The site on this bacterial putative pre-16S rRNA nuclease posed a mixed chemical problem: a binder had to cover exposed hydrophobic side chains while accommodating loop backbone groups and charges of both signs. A helical minibinder of 71 residues was mutated against it, each variant being built on and compared with the best sequence so far, the working design. All structures and binding effects described here were computed, not measured.

Target sequence: MPAYTGRVLGIDYGDTRTGLAISDVTGFLASGIGTIEAAGDRALIRKIKEEIEARGVGLVVVGDPINMNGTRGPRSEKARAFAEKLHAATGLPVVLEDERCTTMSAHAILDETDTRRKKRKAVIDTLSAQIILQNFLDRIKRQ

Starting binder: DEEALALRRLANKANILMTLLRVYYDDVTEGDADEFIEMVIEEAKRDPRLRRGISFEELNRLAKEFLRRKR

Predicted structure:
């Protein structure tokens, strides 16, 4: 794991909408902070750089949607390419988090809490980023 | 260590619900989330049911009741 200082930013990268989450300063809890809609990676990275500066981010975690059989699909390839671009643009360490390792599902949580009516897409994207980041924080704490 | 892990998992569940509520309701604040998480962790010290793994459905009811009491 790369050395870093500051908070950790979690990203659920998407073609249209990208979810964001931020850690507290101690790396204990991840909190979803919303979504970004941007036309292309350049605009998206510009907005993410603003969040990085505003929140004191020192490490970025990008979800890696590997297929369940362990192969890389088109979404995994795009997420990995995005992570490389983000590293180049920010100079920050960017790590990939295998999404198969999460034990929570944003959809299952919404179904259980009966909140599926309004803003479902925004909630799914925000919670997915939060779940990705929390899984990372929990995993590195066990080490 | 087992108690600490259980409390961390509970804090995570509570934080997820408050994130959800903050997306749905403009008047739910980050401060509300912090207070709810603190309350739930403190209650878990006295209530083993909370430590054993409260469901998201039940925890959601607690979160909504907490917010109603704040007015």
């Amino acid at each position: 794991m790369p050395a870093y200082t500051g908070r950790v930013l979690g990203i659920d990268y998407g073609d249209t909408r990208t979810g964001l989450a931020i850690s507290d300063v101690t790396g204990f809890l991840a909190s979803g902070i919303g979504t970004i809609e941007a036309a292309g990676d350049r605009a998206l990275i510009r907005k993410i750089k603003e969040e990085i500066e505003a929140r004191g981010v020192g490490l970025v975690v990008v979800g890696d949607p590997i297929n369940m059989n362990g192969t890389r699909g088109p979404r995994s390839e795009k997420a990995r390419a995005f992570a490389e671009k983000l590293h180049a643009a920010t100079g920050l360490p960017v790590v990939l988090e295998d999404e198969r390792c999460t034990t929570m599902s944003a959809h299952a949580i919404l179904d259980e809490t009966d909140t599926r009516r309004k803003k479902r897409k925004a909630v799914i994207d925000t919670l997915s980023a939060q779940i990705i980041l929390q899984n990372f924080l929990d995993r590195i704490k066990r080490q | 260590d087992e108690e600490a892990l259980a409390l961390r998992r509970l804090a995570n569940k509570a934080n997820i619900l408050m994130t959800l509520l903050r997306v749905y309701y403009d008047d739910v604040t980050e401060g509300d989330a912090d207070e709810f998480i603190e309350m739930v962790i403190e209650e878990a010290k006295r209530d083993p049911r909370l430590r054993r793994g409260i469901s998201f459905e039940e925890l959601n009811r607690l979160a909504k009741e907490f917010l109603r009491r704040k007015r």

All mutations were in the binder, and residues of the nuclease are marked "target".

## Variant 1: Y24->E

Y24, on helix 1, lay against target K118, K119 and V123 and hydrogen-bonded to the K118 backbone. With Y24->E, predicted binding held steady, and the starting design was retained. E24 made only a backbone hydrogen bond to target K119. A negative charge beside this basic loop may have offset the lost ring packing.

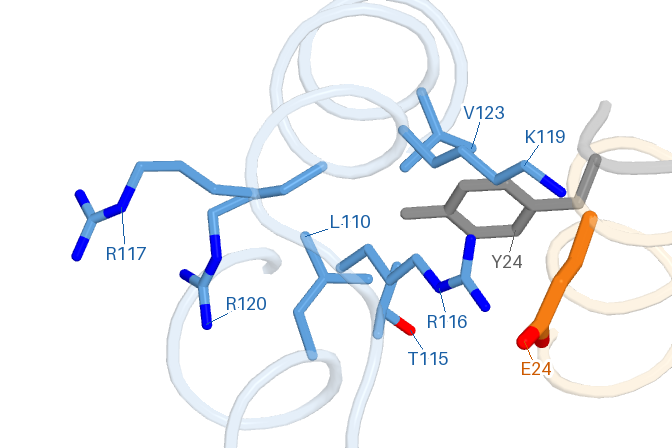
Y24->E near target R117, K119 and V123, with the old side chain gray, the new one orange and target residues blue. These views use one predicted model apiece and draw its polar contacts as dashes; the text goes by what most predictions agree on, which may be fewer bonds.

## Variant 2: I16->R, L17->A

In helix 1, I16 contacted target M104 and I109, and L17 contacted target T113. This variant's predicted binding was weaker than that of the working design, and it was dropped. No reliable pose emerged. A charge on the hydrophobic patch, the shortened side chain at 17, or both could have been responsible.

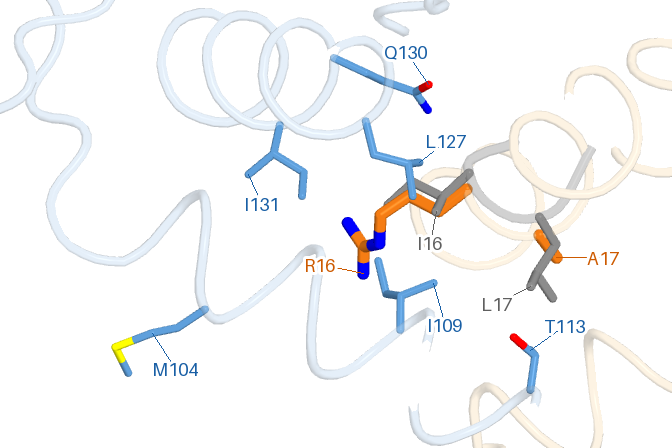
I16->R and L17->A near target M104, I109 and T113.

## Variant 3: R8->D, T19->V

R8 lay on target F28, hydrogen-bonded to its backbone and formed a salt bridge with target D138, close to the like charge of target K141. T19 contacted target G32 and L127 and hydrogen-bonded to target Q130. The double mutant preserved predicted binding but was not adopted. It took a different pose, with D8 grazing target L29 and V19 against target L127, so the tie said little about either position in the original arrangement.

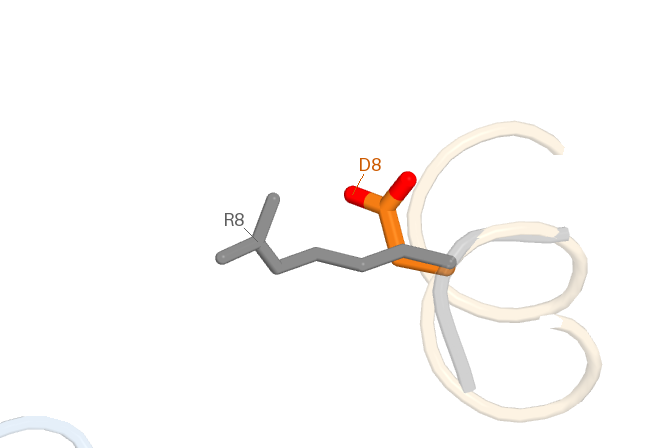
R8->D, with the old binder laid onto the new pose and no target residue near enough to draw.

## Variant 4: N15->D, Y24->D

N15 rested on target L29 and hydrogen-bonded to target S31 and the A30 backbone, while Y24 lay along the basic loop. With both changed to aspartate, the binder was expected to bind less strongly and was set aside. Its placement was uncertain. Since an acid had been tolerated at 24, the loss of a hydrogen-bond donor at 15 was a plausible, though unisolated, cause.

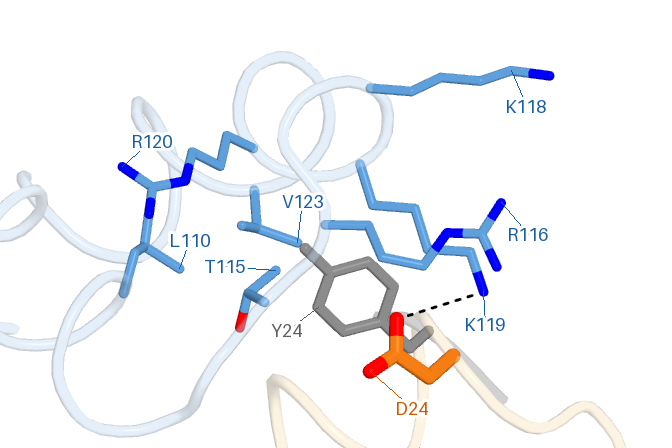
Y24->D near target K118, K119 and V123.

## Variant 5: N60->D

N60, on helix 4, touched target T113 and hydrogen-bonded to its backbone. With N60->D, predicted binding worsened, and the mutation was rejected. The complex could not be modelled with confidence. Aspartate is nearly the same shape as asparagine, so the likely problem was its negative charge near target E112 and D114.

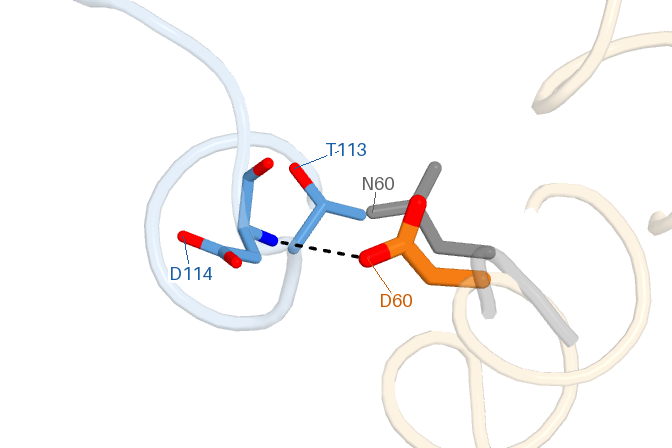
N60->D near target T113 and D114.

## Variant 6: R8->F, I16->F

R8 linked target F28 and D138, and I16 sat on target M104 and I109. The variant with phenylalanine at both positions was predicted to bind more weakly than the working design and was discarded. It gave no dependable pose. Phenylalanine could not supply the salt bridge at 8 and may have been too bulky at 16, but these effects were not separated.

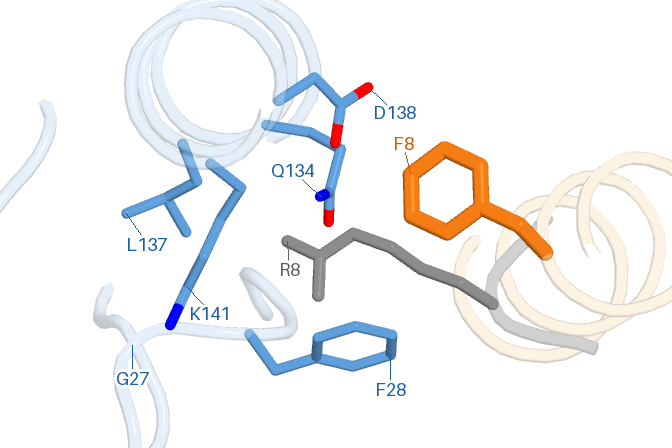
R8->F near target F28, D138 and K141.

## Variant 7: L20->M, E57->K

L20, on helix 1, contacted target L110, and E57, on helix 4, made a backbone hydrogen bond to target E112. The double mutant showed greatly enhanced predicted binding and became the working design.

M20 reached target T113 and V123 as well as L110, and K57 kept the backbone bond. V23 gained target T126, while Y24 left target K118 and N60 lost its hydrogen bond. Flexible methionine probably filled the hydrophobic surface better, and lysine replaced a like charge near target E112. Neither mutation was tested alone.

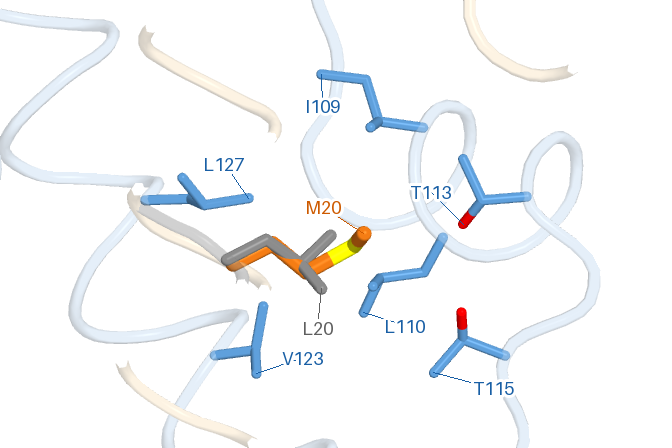
L20->M near target L110, T113 and V123.

## Variant 8: T19->N, M20->V

T19 lay on target L127 and hydrogen-bonded to target Q130, and M20 spanned target L110, T113 and V123. Mutated at both positions, the binder was expected to bind far less strongly and was not kept. No trustworthy pose was found. Valine probably lacked methionine's reach, and asparagine lacked threonine's methyl group for packing.

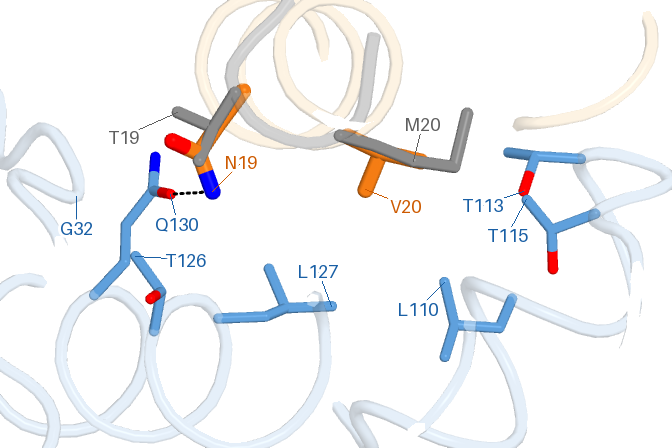
T19->N and M20->V near target L110, T113, L127 and Q130.

## Variant 9: Y24->W, F56->L

Y24 now contacted target T115, R117, K119 and V123. F56, on helix 4, covered target M104, I109 and E112, with a backbone hydrogen bond to E112. Predicted binding worsened with this pair, which was dropped. W24 added target L110, but L56 lost target M104, and the backbone bonds from both 56 and 57 disappeared. Looser seating of helix 4 may have outweighed the added packing.

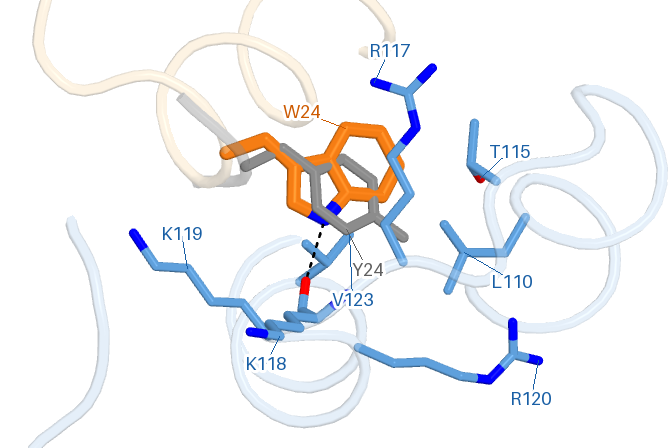
Y24->W near target L110, T115, R117, K119 and V123.

## Variant 10: V23->F, F56->V

V23, on helix 1, contacted target A122, V123 and T126 and made a backbone hydrogen bond to target K119. F56 covered the patch around target I109. This variant's predicted binding was far weaker than that of the working design, and it was rejected. With no reliable pose, the cause stayed uncertain, although valine at 56 would have covered much less surface than the ring.

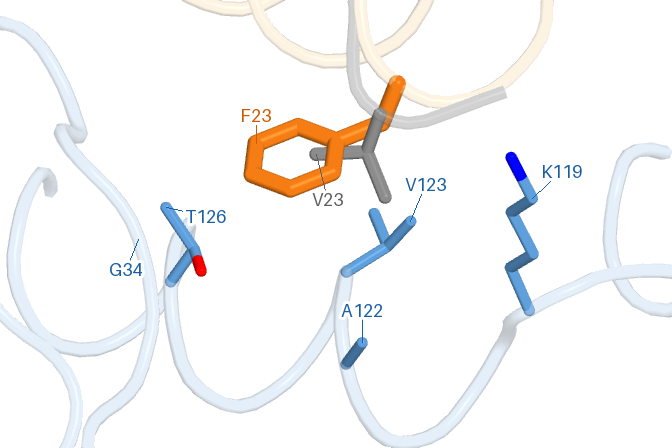
V23->F near target K119, A122, V123 and T126.

## Variant 11: A11->I, K57->R

A11, on helix 1, touched target F28 and L29, and K57 bonded through its backbone to target E112. The mutant preserved predicted binding, leaving the working design unchanged. I11 touched the same residues as alanine, while R57 only skimmed target E112 and T113. N12 gained a hydrogen bond to target D138, and N15 lost one to target S31. The extra bulk apparently found no new surface, and position 57 remained positive.

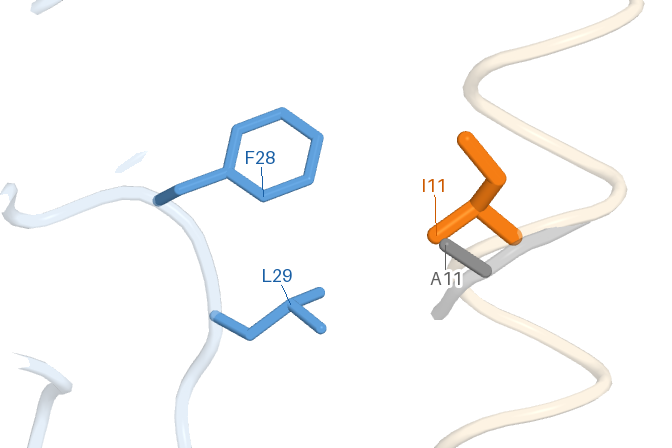
A11->I near target F28 and L29.

## Variant 12: F56->I

F56 lay across target M104, I109 and E112. With isoleucine in its place, the binder was expected to bind less strongly, so phenylalanine stayed. I56 lost target I109, and neither 56 nor 57 kept its backbone bond to target E112. This single mutation suggested that hydrophobicity was not enough, and that a broad ring helped seat helix 4.

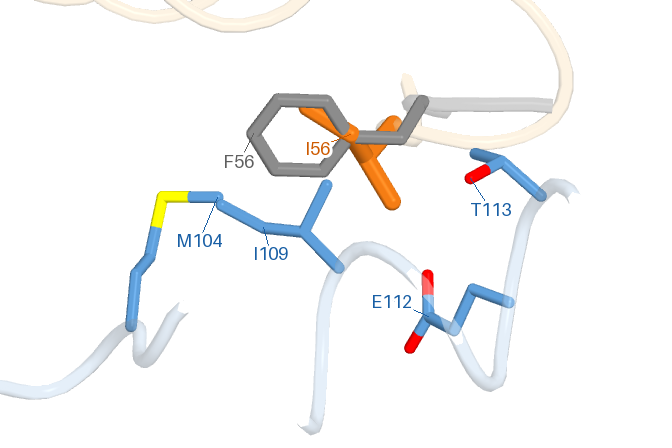
F56->I near target M104, I109 and E112.

## Variant 13: V23->F, K57->M

V23 sat against target A122, V123 and T126, and K57 adjoined target E112. Predicted binding worsened sharply with these mutations, and both were discarded. The pose was unresolved. Added bulk at 23 or loss of the positive charge at 57 could have contributed.

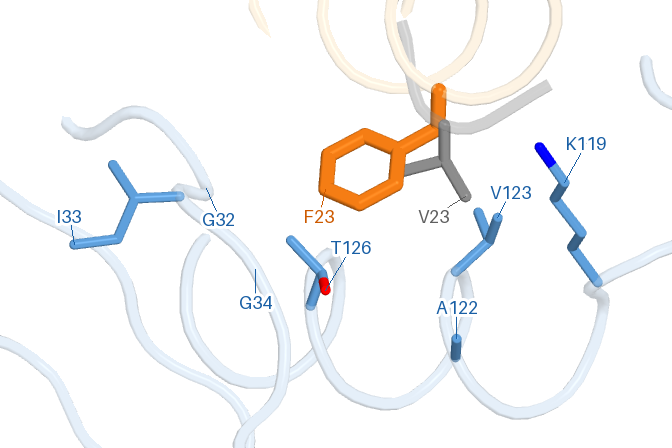
V23->F near target K119, A122, V123 and T126.

## Variant 14: L17->F, Y25->I

L17 was only in marginal contact with target T113. Y25, in the loop after helix 1, lay against target R117 and hydrogen-bonded to it. The variant was predicted to bind far more weakly than the working design and was dropped. It yielded no credible pose. Isoleucine offered the arginine neither a ring nor a hydroxyl, though crowding by F17 was also possible.

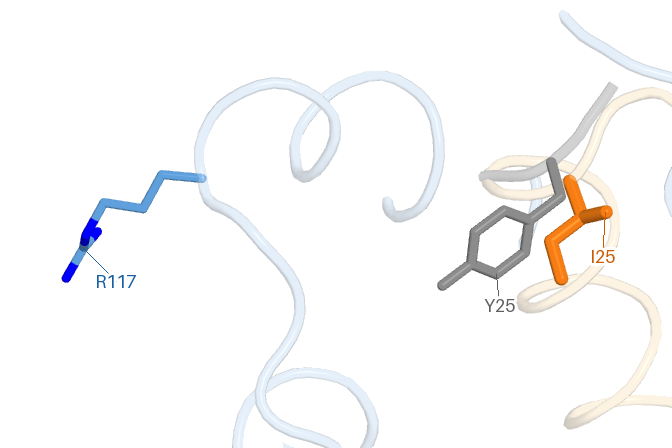
Y25->I near target R117.

## Variant 15: N15->M, V23->F

N15 hydrogen-bonded to target A30 and S31, and V23 contacted target A122, V123 and T126. The double mutant preserved predicted binding and was not carried forward. M15 packed against target L29 and S31 without hydrogen bonds, and F23 kept valine's packing partners but lost the backbone bond. Phenylalanine could therefore fit at 23, at least alongside M15, so its size alone did not explain variants 10 and 13.

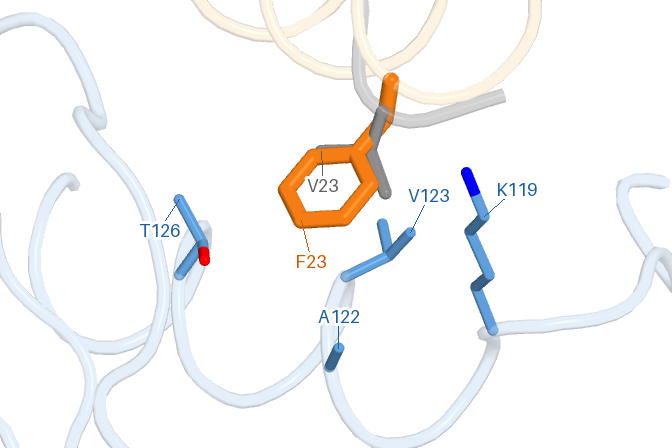
V23->F near target K119, A122, V123 and T126.

## Variant 16: N15->S

N15 rested on target L29 and bonded to target S31 and the A30 backbone. With serine there, the binder was expected to bind far more strongly, and it became the working design.

S15 kept the contacts with target L29 and A30 and exchanged S31 for a hydrogen bond to target Q130. T19 gained packing and a backbone-directed hydrogen bond at target G32. The smaller polar side chain probably let helix 1 settle more snugly against the target strand.

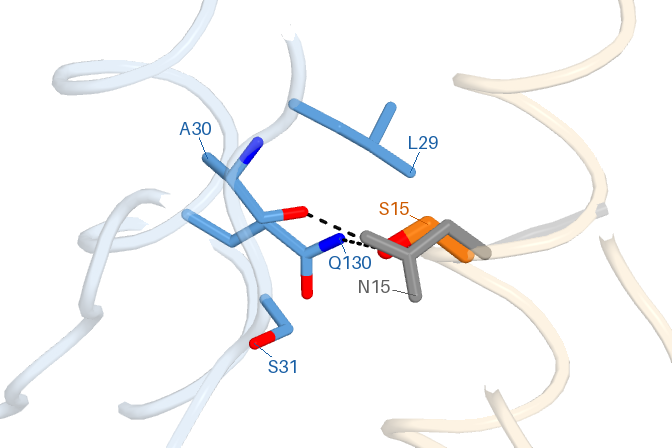
N15->S near target L29, A30, S31 and Q130.

## Variant 17: N12->I, L17->I

N12, on helix 1, contacted target Q134, and L17 grazed target T113. With both changed to isoleucine, predicted binding improved, and the pair was carried forward. I12 added target L29 and M104, whereas I17 stayed peripheral. Y24 lost its contact with target D114. New hydrophobic packing at 12 was the likelier source of the gain, but it was not isolated.

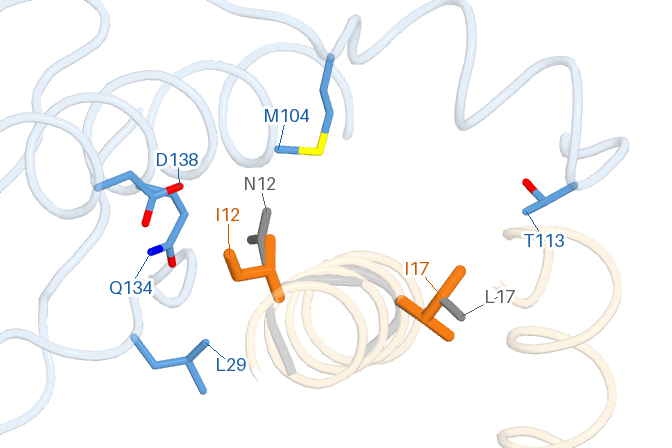
N12->I and L17->I near target L29, M104, T113 and Q134.

## Variant 18: Y24->E, F56->Y

Y24 contacted target T115, R117, K119 and V123, and F56 contacted target I109 and E112. This variant's predicted binding was on par with that of the working design, which was retained. E24 traded most of the ring's packing for a salt bridge with target R117, plausibly an even exchange. Y56 reproduced phenylalanine's contacts, consistent with a preference for a ring there.

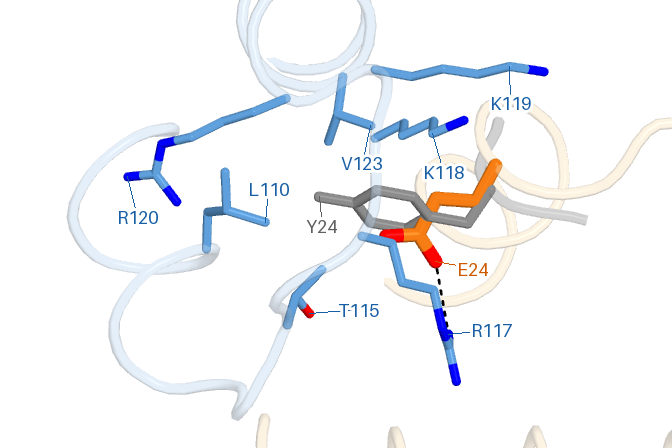
Y24->E near target T115, R117, K119 and V123.

## The final design and the target's preferences

The best design overall was variant 17, carrying N12->I, N15->S, L17->I, L20->M and E57->K. Its interface was modelled with confidence, and its predicted binding was far stronger than that of the starting binder.

Final binder: DEEALALRRLAIKASIIMTMLRVYYDDVTEGDADEFIEMVIEEAKRDPRLRRGISFKELNRLAKEFLRRKR

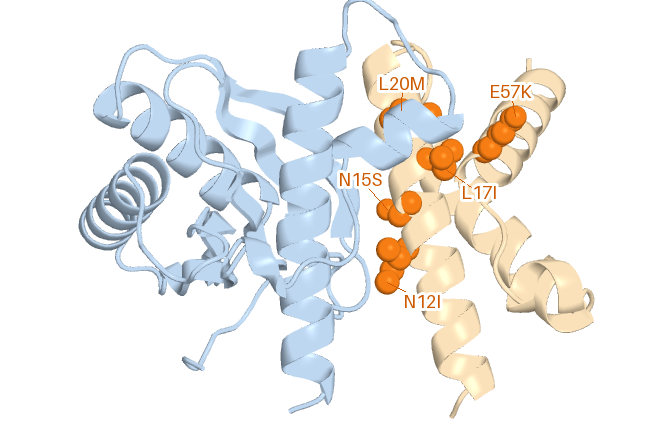
The final complex, with the target pale blue, the binder pale orange and side chains that differ from the start as orange spheres.

The predictions favored a hydrophobic face on helix 1: I12 against target L29 and M104, I16 against target M104, I109 and L127, and a long, flexible M20 across target L110, T113 and V123. Beside it they favored small hydroxyl side chains, S15 and T19, bonding to target Q130 and the backbone of target A30 and G32. On helix 4 they favored an aromatic ring at 56 and, less certainly, a positive residue at 57 near target E112. R8 retained its salt bridge with target D138, while position 24 accepted either tyrosine or glutamate beside the basic loop.

The clearest changes to avoid were aspartate at 60 and a branched aliphatic residue at 56, each predicted to weaken binding on its own. Paired mutations also cautioned against arginine or phenylalanine at 16, aspartate at 15, a short side chain at 20 and removal of Y25, although their individual effects remained unresolved.